The target is a bacterial toxin of the RelE/ParE family, part of a type II toxin-antitoxin system.

Target sequence: MKLTRPVSWIKAARKDFETFPLDVQSDILSALTMVADGVTPGVAKPLKGLDGGVFELALRHRGDAFRAVYALKIDSDIWVLHAFQKKSKHGIKTPLSEINLIRERLRRLQEALR

The site spans the toxin's N-terminal segment, a short strand and the helices that follow. The binder is a helical miniprotein of 73 residues.

Starting binder: DKEFKRKTKEYTKISKDVVKELKKNGGPQRAINFFEFLYIVFKVLSKLPANKKTIKFAKMAEKILKKLLKALQ

The predicted pose of the binder on its target:
């Protein structure tokens, strides 16, 4: 029987995720199911500015851009670290403020799991 | 009725098998985390447009998972 990795959520990330349109929530969950089975979704890209193993799901809904960030290498779970709506008009990069938040959550989580 | 009972039995068996495998590899907390994800999935599915049977199933699964998670805390 194949082992599927559990998906775990930082509480604040789940709270932000729950504010997204339901179609976006459904798409994110479908992508996370693929990640849990060891498959990289087409909407997933490595997140630059962080150590390896952190990815960003990029989704659009009616012209709005949404992001969900997950980590593969913290423990045996998939960890959803952050979820946000991207307000940048034309940049493809995740704003530094979001990267700093993800980095802080990653540090806290790694310390808590030690 | 007979189909509903068969599906309920099937899901109970699958849930037990999943818990056994996760306990082997990650302990009770990992089983809880797996069921939490499923709970989130069925919660979202129960709100999406679908036929009545699909929505009823998603709501039933959501309720069962919520009770299971409370019992495991």

All structures and binding effects here are computed, not measured. Each round mutates the parent, the best design so far, and is compared with it.

## Round 1: Glu21Arg

Glu21, in the binder's first helix, only grazes the target's Met1. Glu21Arg is predicted to be harmless, and the parent stays. The arginine finds no lasting partner, so charge probably matters little here.

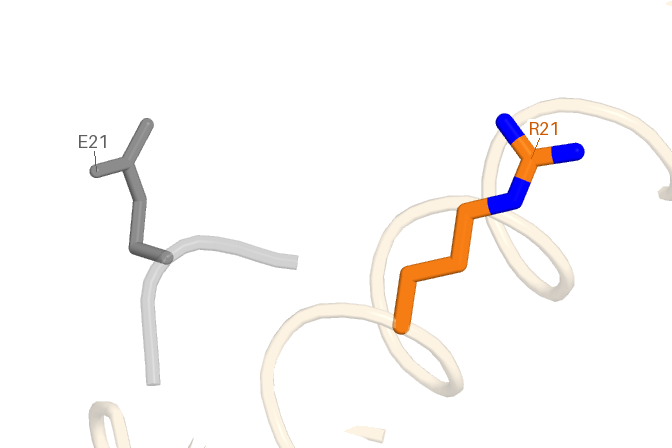
Glu21Arg, with the old binder overlaid on the new pose and no target residue near enough to draw; close-ups show old side chains gray, new ones orange and target residues blue. The close-ups each come from a single predicted structure, whose polar contacts are dashed; some don't hold up in repeat predictions, and the text doesn't count them.

## Round 2: Asn33Gly/Phe37Trp

In the binder's second helix, Asn33 hydrogen-bonds to target Ser8 and Asp77, while Phe37 rests against target Val7, Leu29 and Leu32. Computed binding goes down, and the pair is dropped. No reliable pose emerges, so lost hydrogen bonds, a helix loosened by glycine and an oversized ring all remain possible causes.

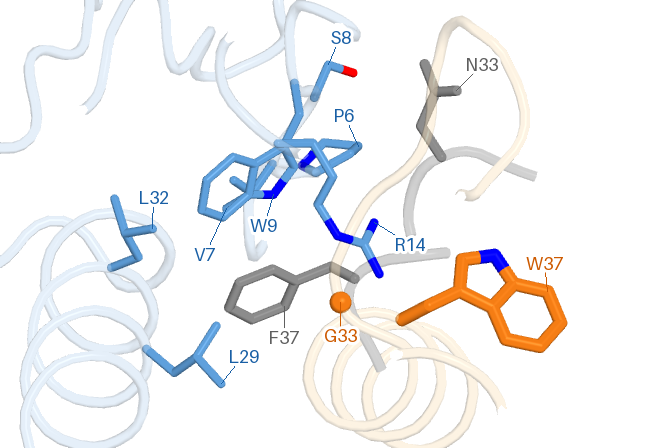
Asn33Gly/Phe37Trp near target Val7, Ser8, Leu29 and Leu32.

## Round 3: Glu36Phe

The binder's Glu36, also in the second helix, forms a salt bridge with target Arg14. The mutation is predicted to be harmful and is discarded. The pose is again uncertain; a bulky ring may suit this polar spot poorly.

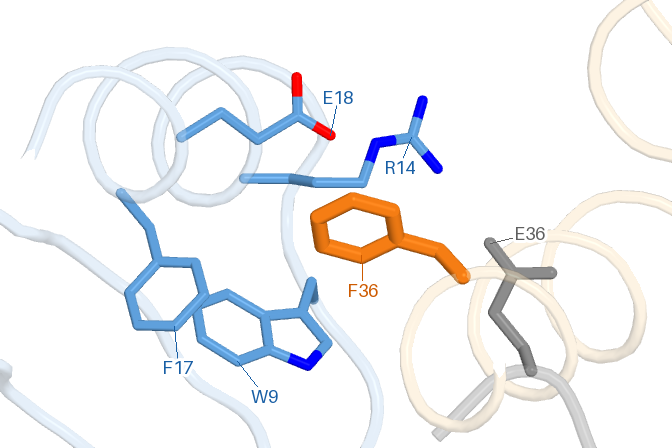
Glu36Phe near target Trp9, Arg14, Phe17 and Glu18.

## Round 4: Phe34Arg/Phe37Glu

Binder Phe34 brushes target Pro6, and Phe37 covers the hydrophobic patch around target Leu29. This variant is expected to be a stronger binder and becomes the parent.

Arg34 leans on Pro6, and Glu37 hydrogen-bonds to the backbone of target Val7. The pose shifts: the binder's Glu36 loses its salt bridge, while its third helix brings Lys53 to target Asp27 and Phe57 to Leu29. The repositioning may explain the gain, but neither mutation can claim it alone.

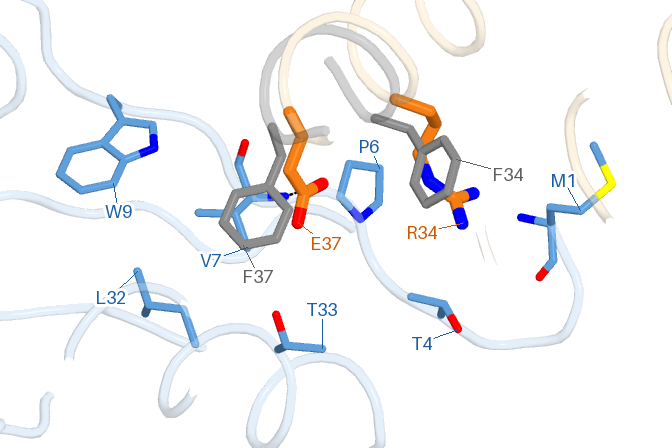
Phe34Arg/Phe37Glu near target Thr4, Pro6, Val7 and Leu32.

## Round 5: Arg30Glu/Ile64Lys/Leu68Asn

Binder Arg30 hydrogen-bonds to target Ser76 and pairs with Asp77. In the third helix, Ile64 grazes target Thr33 and Leu68 has no regular partner. Computed binding goes up sharply, and all three mutations are kept.

Glu30 makes no lasting contact, Lys64 hydrogen-bonds to target Thr4, and Asn68 just reaches target Leu3. The binder's Asn33 and Glu36 regain their links to target Asp77 and Arg14. Polar residues may suit this edge of the site, though the individual contributions are unresolved.

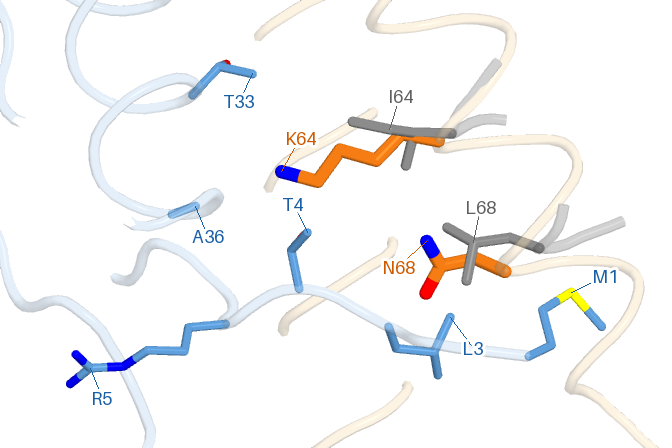
Ile64Lys/Leu68Asn near target Leu3, Thr4 and Thr33.

## Round 6: Glu36Asp/Lys67Ala

Binder Glu36 pairs with target Arg14, and Lys67, in the third helix, lies against target Met1. Together the mutations are predicted to be harmless, and the parent is unchanged. Asp36 keeps the salt bridge, while Ala67 only skims target Leu3. The two effects could be small or could cancel.

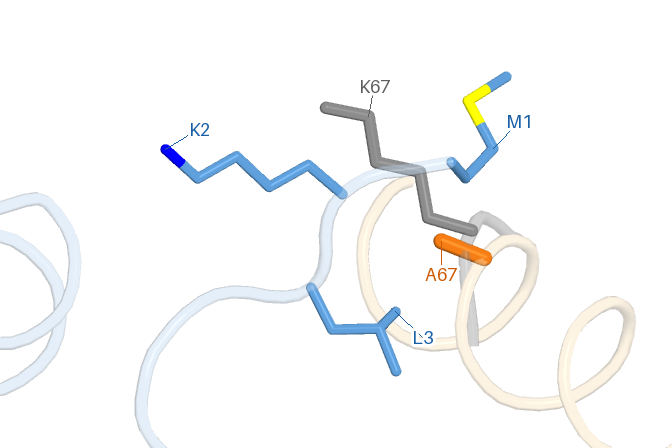
Lys67Ala near target Met1, Lys2 and Leu3.

## Round 7: Val18Thr

Val18, in the binder's first helix, has no persistent contact with the target. The mutation is predicted to be helpful and is carried forward. Threonine has none either, so the contacts do not explain the gain.

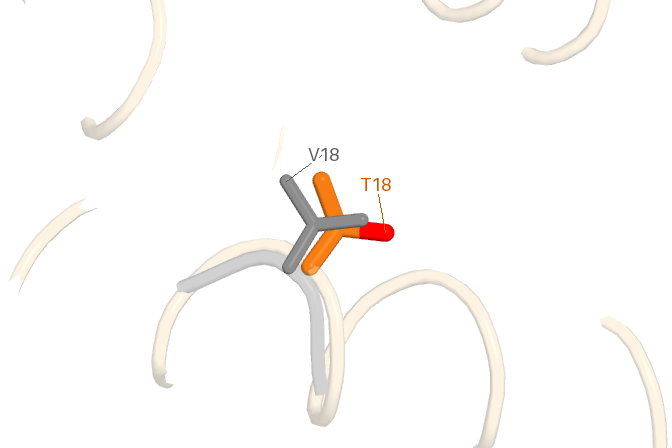
Val18Thr, with no target residue near enough to draw.

## Round 8: Leu45Lys/Leu48His

Late in the binder's second helix, Leu45 grazes target Ser26; in the following loop, Leu48 sits against target Leu22 and Asp23. The result is expected to be a much weaker binder and is set aside.

Lys45 hydrogen-bonds to target Ser26 and Ser30, and His48 to Asp23. Farther along, however, binder Asn33 lets go of target Asp77, and Arg34 of target Leu3 and Thr4. New polar contacts at one end may come at the expense of the other.

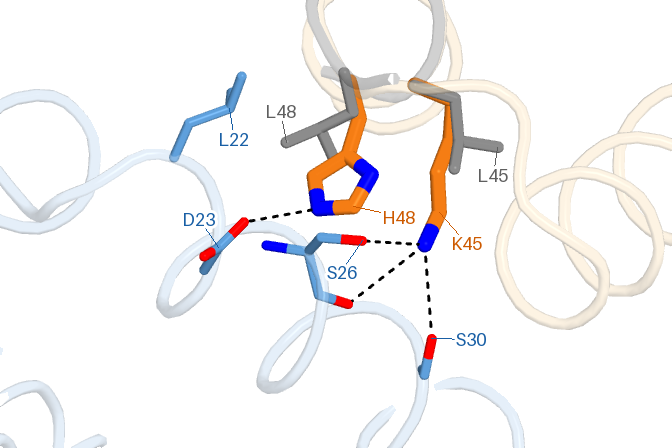
Leu45Lys/Leu48His near target Leu22, Asp23, Ser26 and Ser30.

## Round 9: Val41Ile

Val41, midway along the binder's second helix, touches target Leu29. Computed binding goes up, and isoleucine joins the parent. It meets the same leucine, and its extra carbon probably fills the hydrophobic space more snugly.

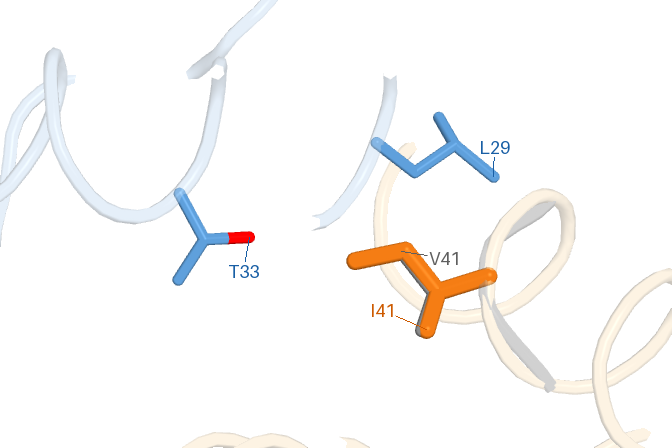
Val41Ile near target Leu29 and Thr33.

## Round 10: Asn33Asp

Binder Asn33 now lies against target Pro6 and hydrogen-bonds to Asp77. The mutation is predicted to be harmful and is not kept. Aspartate stays on Pro6 but loses the hydrogen bond and sets a negative charge beside Asp77, a likely cost when nothing compensates.

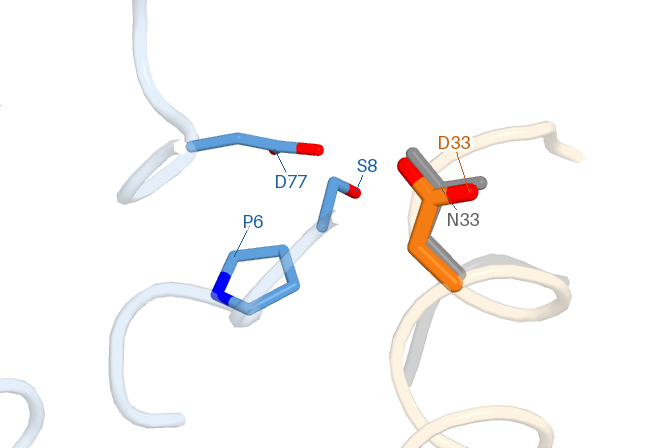
Asn33Asp near target Pro6, Ser8 and Asp77.

## Round 11: Glu36Asp

Binder Glu36, still paired with target Arg14, is now shortened on its own. Computed binding goes down steeply, so glutamate stays. The salt bridge survives, but binder Arg34 loses target Leu3 and Lys64 loses target Thr4. The shorter side chain may tug the binder out of place, although round 6 tolerated it alongside Lys67Ala in an earlier parent.

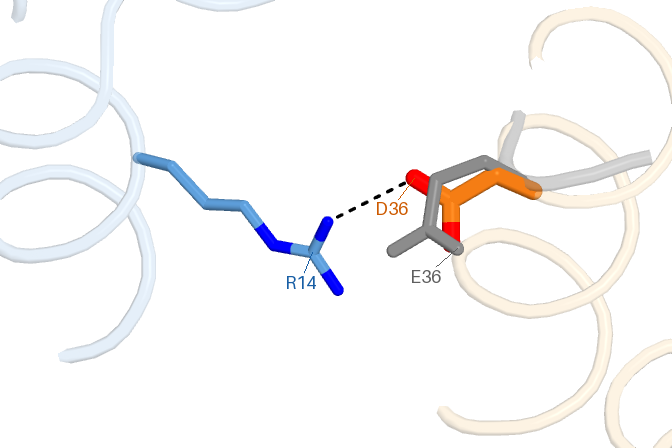
Glu36Asp beside target Arg14.

## Round 12: Asn33Asp/Glu37Phe

Binder Asn33 contacts target Pro6 and Asp77, while Glu37 hydrogen-bonds to the backbone of target Val7. The pair is predicted to be helpful and forms the new parent.

Phe37 nestles among target Val7, Trp9, Leu29 and Leu32, and binder Ile40 also reaches Trp9. Asp33 hydrogen-bonds to target Ser8, though it remains near Asp77. Since Asn33Asp alone was unfavorable in the same parent, the ring probably drives the gain by burying hydrophobic surface.

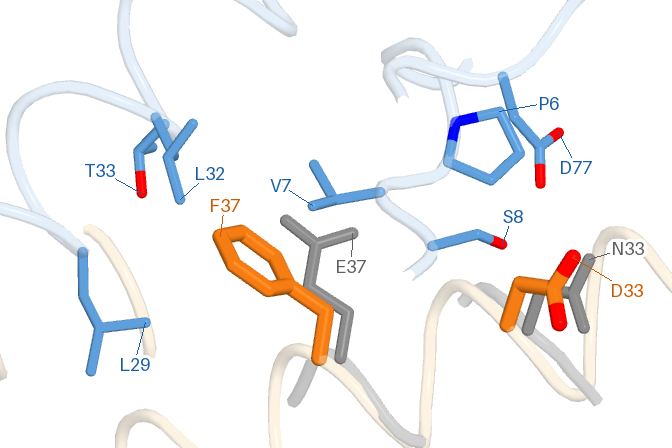
Asn33Asp/Glu37Phe near target Val7, Ser8, Leu29, Leu32 and Asp77.

## Round 13: Glu30Ala/Asp33Lys

Binder Glu30 skims target Pro6, and Asp33 bonds to target Ser8 close to Asp77. This design is expected to be a far weaker binder and is dropped.

Ala30 has no steady partner, and Lys33 forms a salt bridge with Asp77. Meanwhile, binder Phe37, Lys53 and Phe57 lose target Trp9, Asp27 and Leu29, respectively. Those losses plausibly outweigh the new charge pair, though either mutation could cause them.

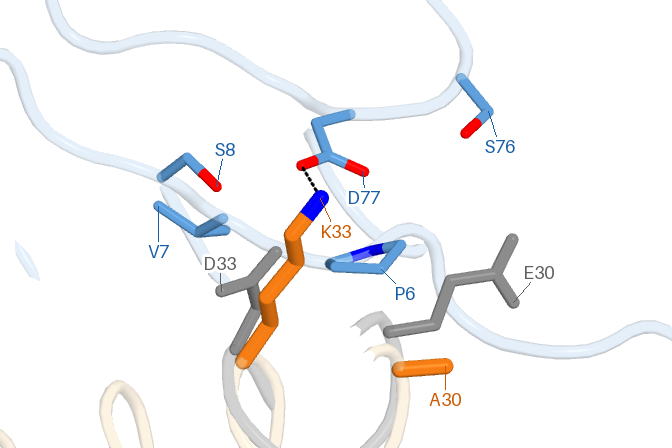
Glu30Ala/Asp33Lys near target Pro6, Ser8 and Asp77.

## Round 14: Glu36Gln

Binder Glu36 holds its salt bridge to target Arg14. Computed binding stays about level, and the parent stands. Glutamine hardly contacts Arg14, and binder Phe37 slips off target Trp9. Together with the aspartate and phenylalanine results, this suggests that length and shape matter more here than charge.

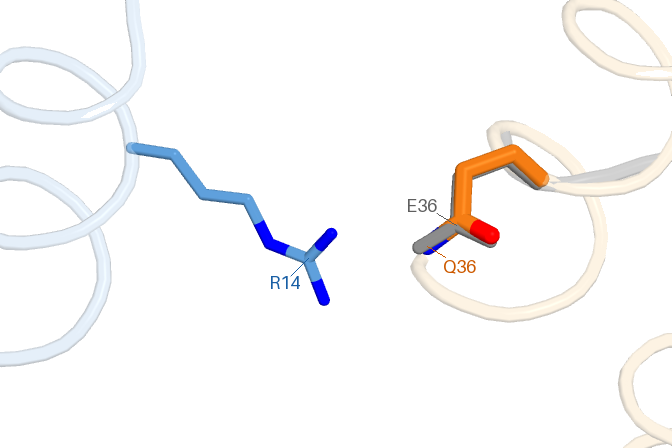
Glu36Gln beside target Arg14.

## Round 15: Glu30Arg/Lys67Arg

Binder Glu30 grazes target Pro6; Lys67 lies along target Met1 and Leu3 and hydrogen-bonds to the backbone of Lys2. The pair is predicted to be harmless but is not adopted. Arg30 contacts Pro6 and bonds to target Ser76, while Arg67 keeps the packing without the backbone bond. Gains and losses may balance.

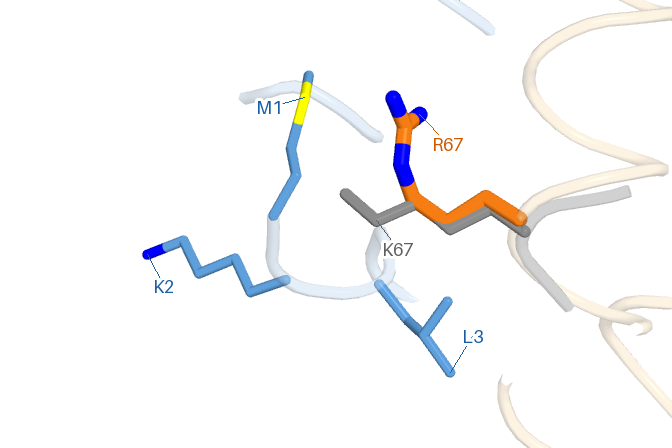
Lys67Arg near target Met1, Lys2 and Leu3.

## Round 16: Arg34His

Binder Arg34 rests on target Leu3 and Pro6 and hydrogen-bonds to the backbone of Thr4. Computed binding holds steady, and arginine is retained. Histidine preserves that bond and lies against target Thr4, Arg5 and Pro6, suggesting that the hydrogen bond matters more than a full positive charge.

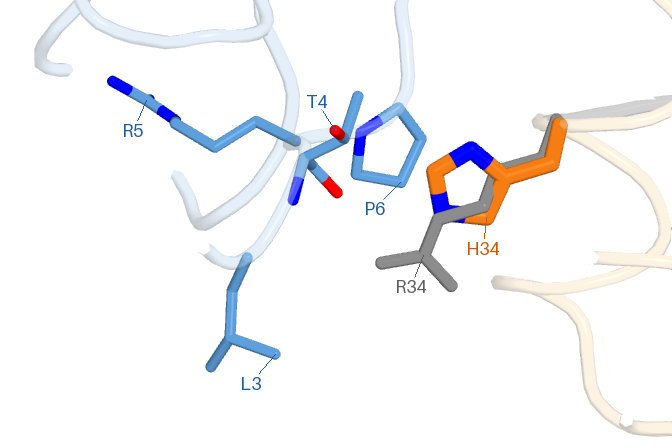
Arg34His near target Leu3, Thr4, Arg5 and Pro6.

## Round 17: Arg34Phe/Phe37Leu/Leu48Val

Binder Arg34 grips the target's N-terminal segment, Phe37 fills the hydrophobic patch, and Leu48 touches target Leu22. The combination is predicted to be harmful and is discarded.

Phe34 touches target Thr4 without a hydrogen bond, Leu37 reaches only target Val7, and Val48 still meets Leu22. The lost bond and thinner packing are likely causes, but they cannot be separated.

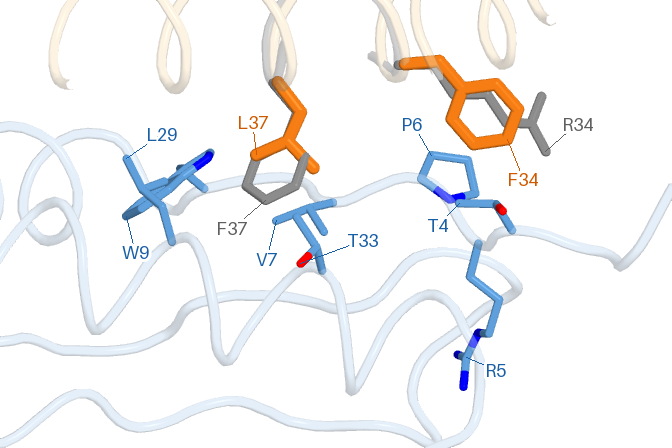
Arg34Phe/Phe37Leu near target Thr4, Pro6, Val7, Trp9 and Leu29.

## The final design

The best design is the one from round 12, carrying Val18Thr/Arg30Glu/Asn33Asp/Phe34Arg/Val41Ile/Ile64Lys/Leu68Asn, with Phe37 restored. Its interface is confidently modelled, and it is expected to be a much stronger binder than the starting design.

Final binder: DKEFKRKTKEYTKISKDTVKELKKNGGPQEAIDRFEFLYIIFKVLSKLPANKKTIKFAKMAEKKLKKNLKALQ

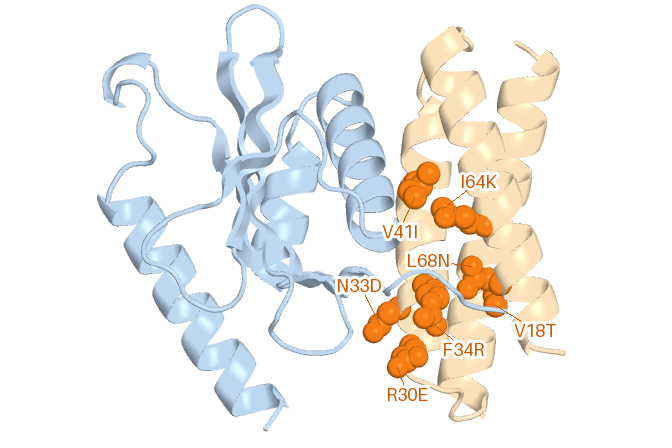
The final complex, with the target pale blue, the binder pale orange and side chains that differ from the start as orange spheres.

## What this target wants

The predictions favor a hydrophobic stripe along the binder's second helix. Phenylalanine at 37 and isoleucine at 41, supported by Ile40, Val44 and the third helix's Phe57, surround target Leu29, while binder Leu48 covers target Leu22.

Around this core, they favor a hydrogen-bonding side chain at binder position 34, arginine or histidine, for the backbone of target Thr4, and glutamate or glutamine at 36, facing target Arg14. Aspartate at 33 is accepted alongside Phe37. In the final model, binder Lys53 and Lys64 pair with target Asp27 and Asp37, and binder Lys67 holds the target's N-terminus.

The predictions argue against phenylalanine or a lone change to aspartate at binder position 36. Designs with glycine or lysine at 33, tryptophan or leucine at 37, or polar residues at 45 and 48 also fare poorly, though these were tested only in combinations. A new hydrogen bond or salt bridge appears to be a poor trade when established contacts are lost elsewhere.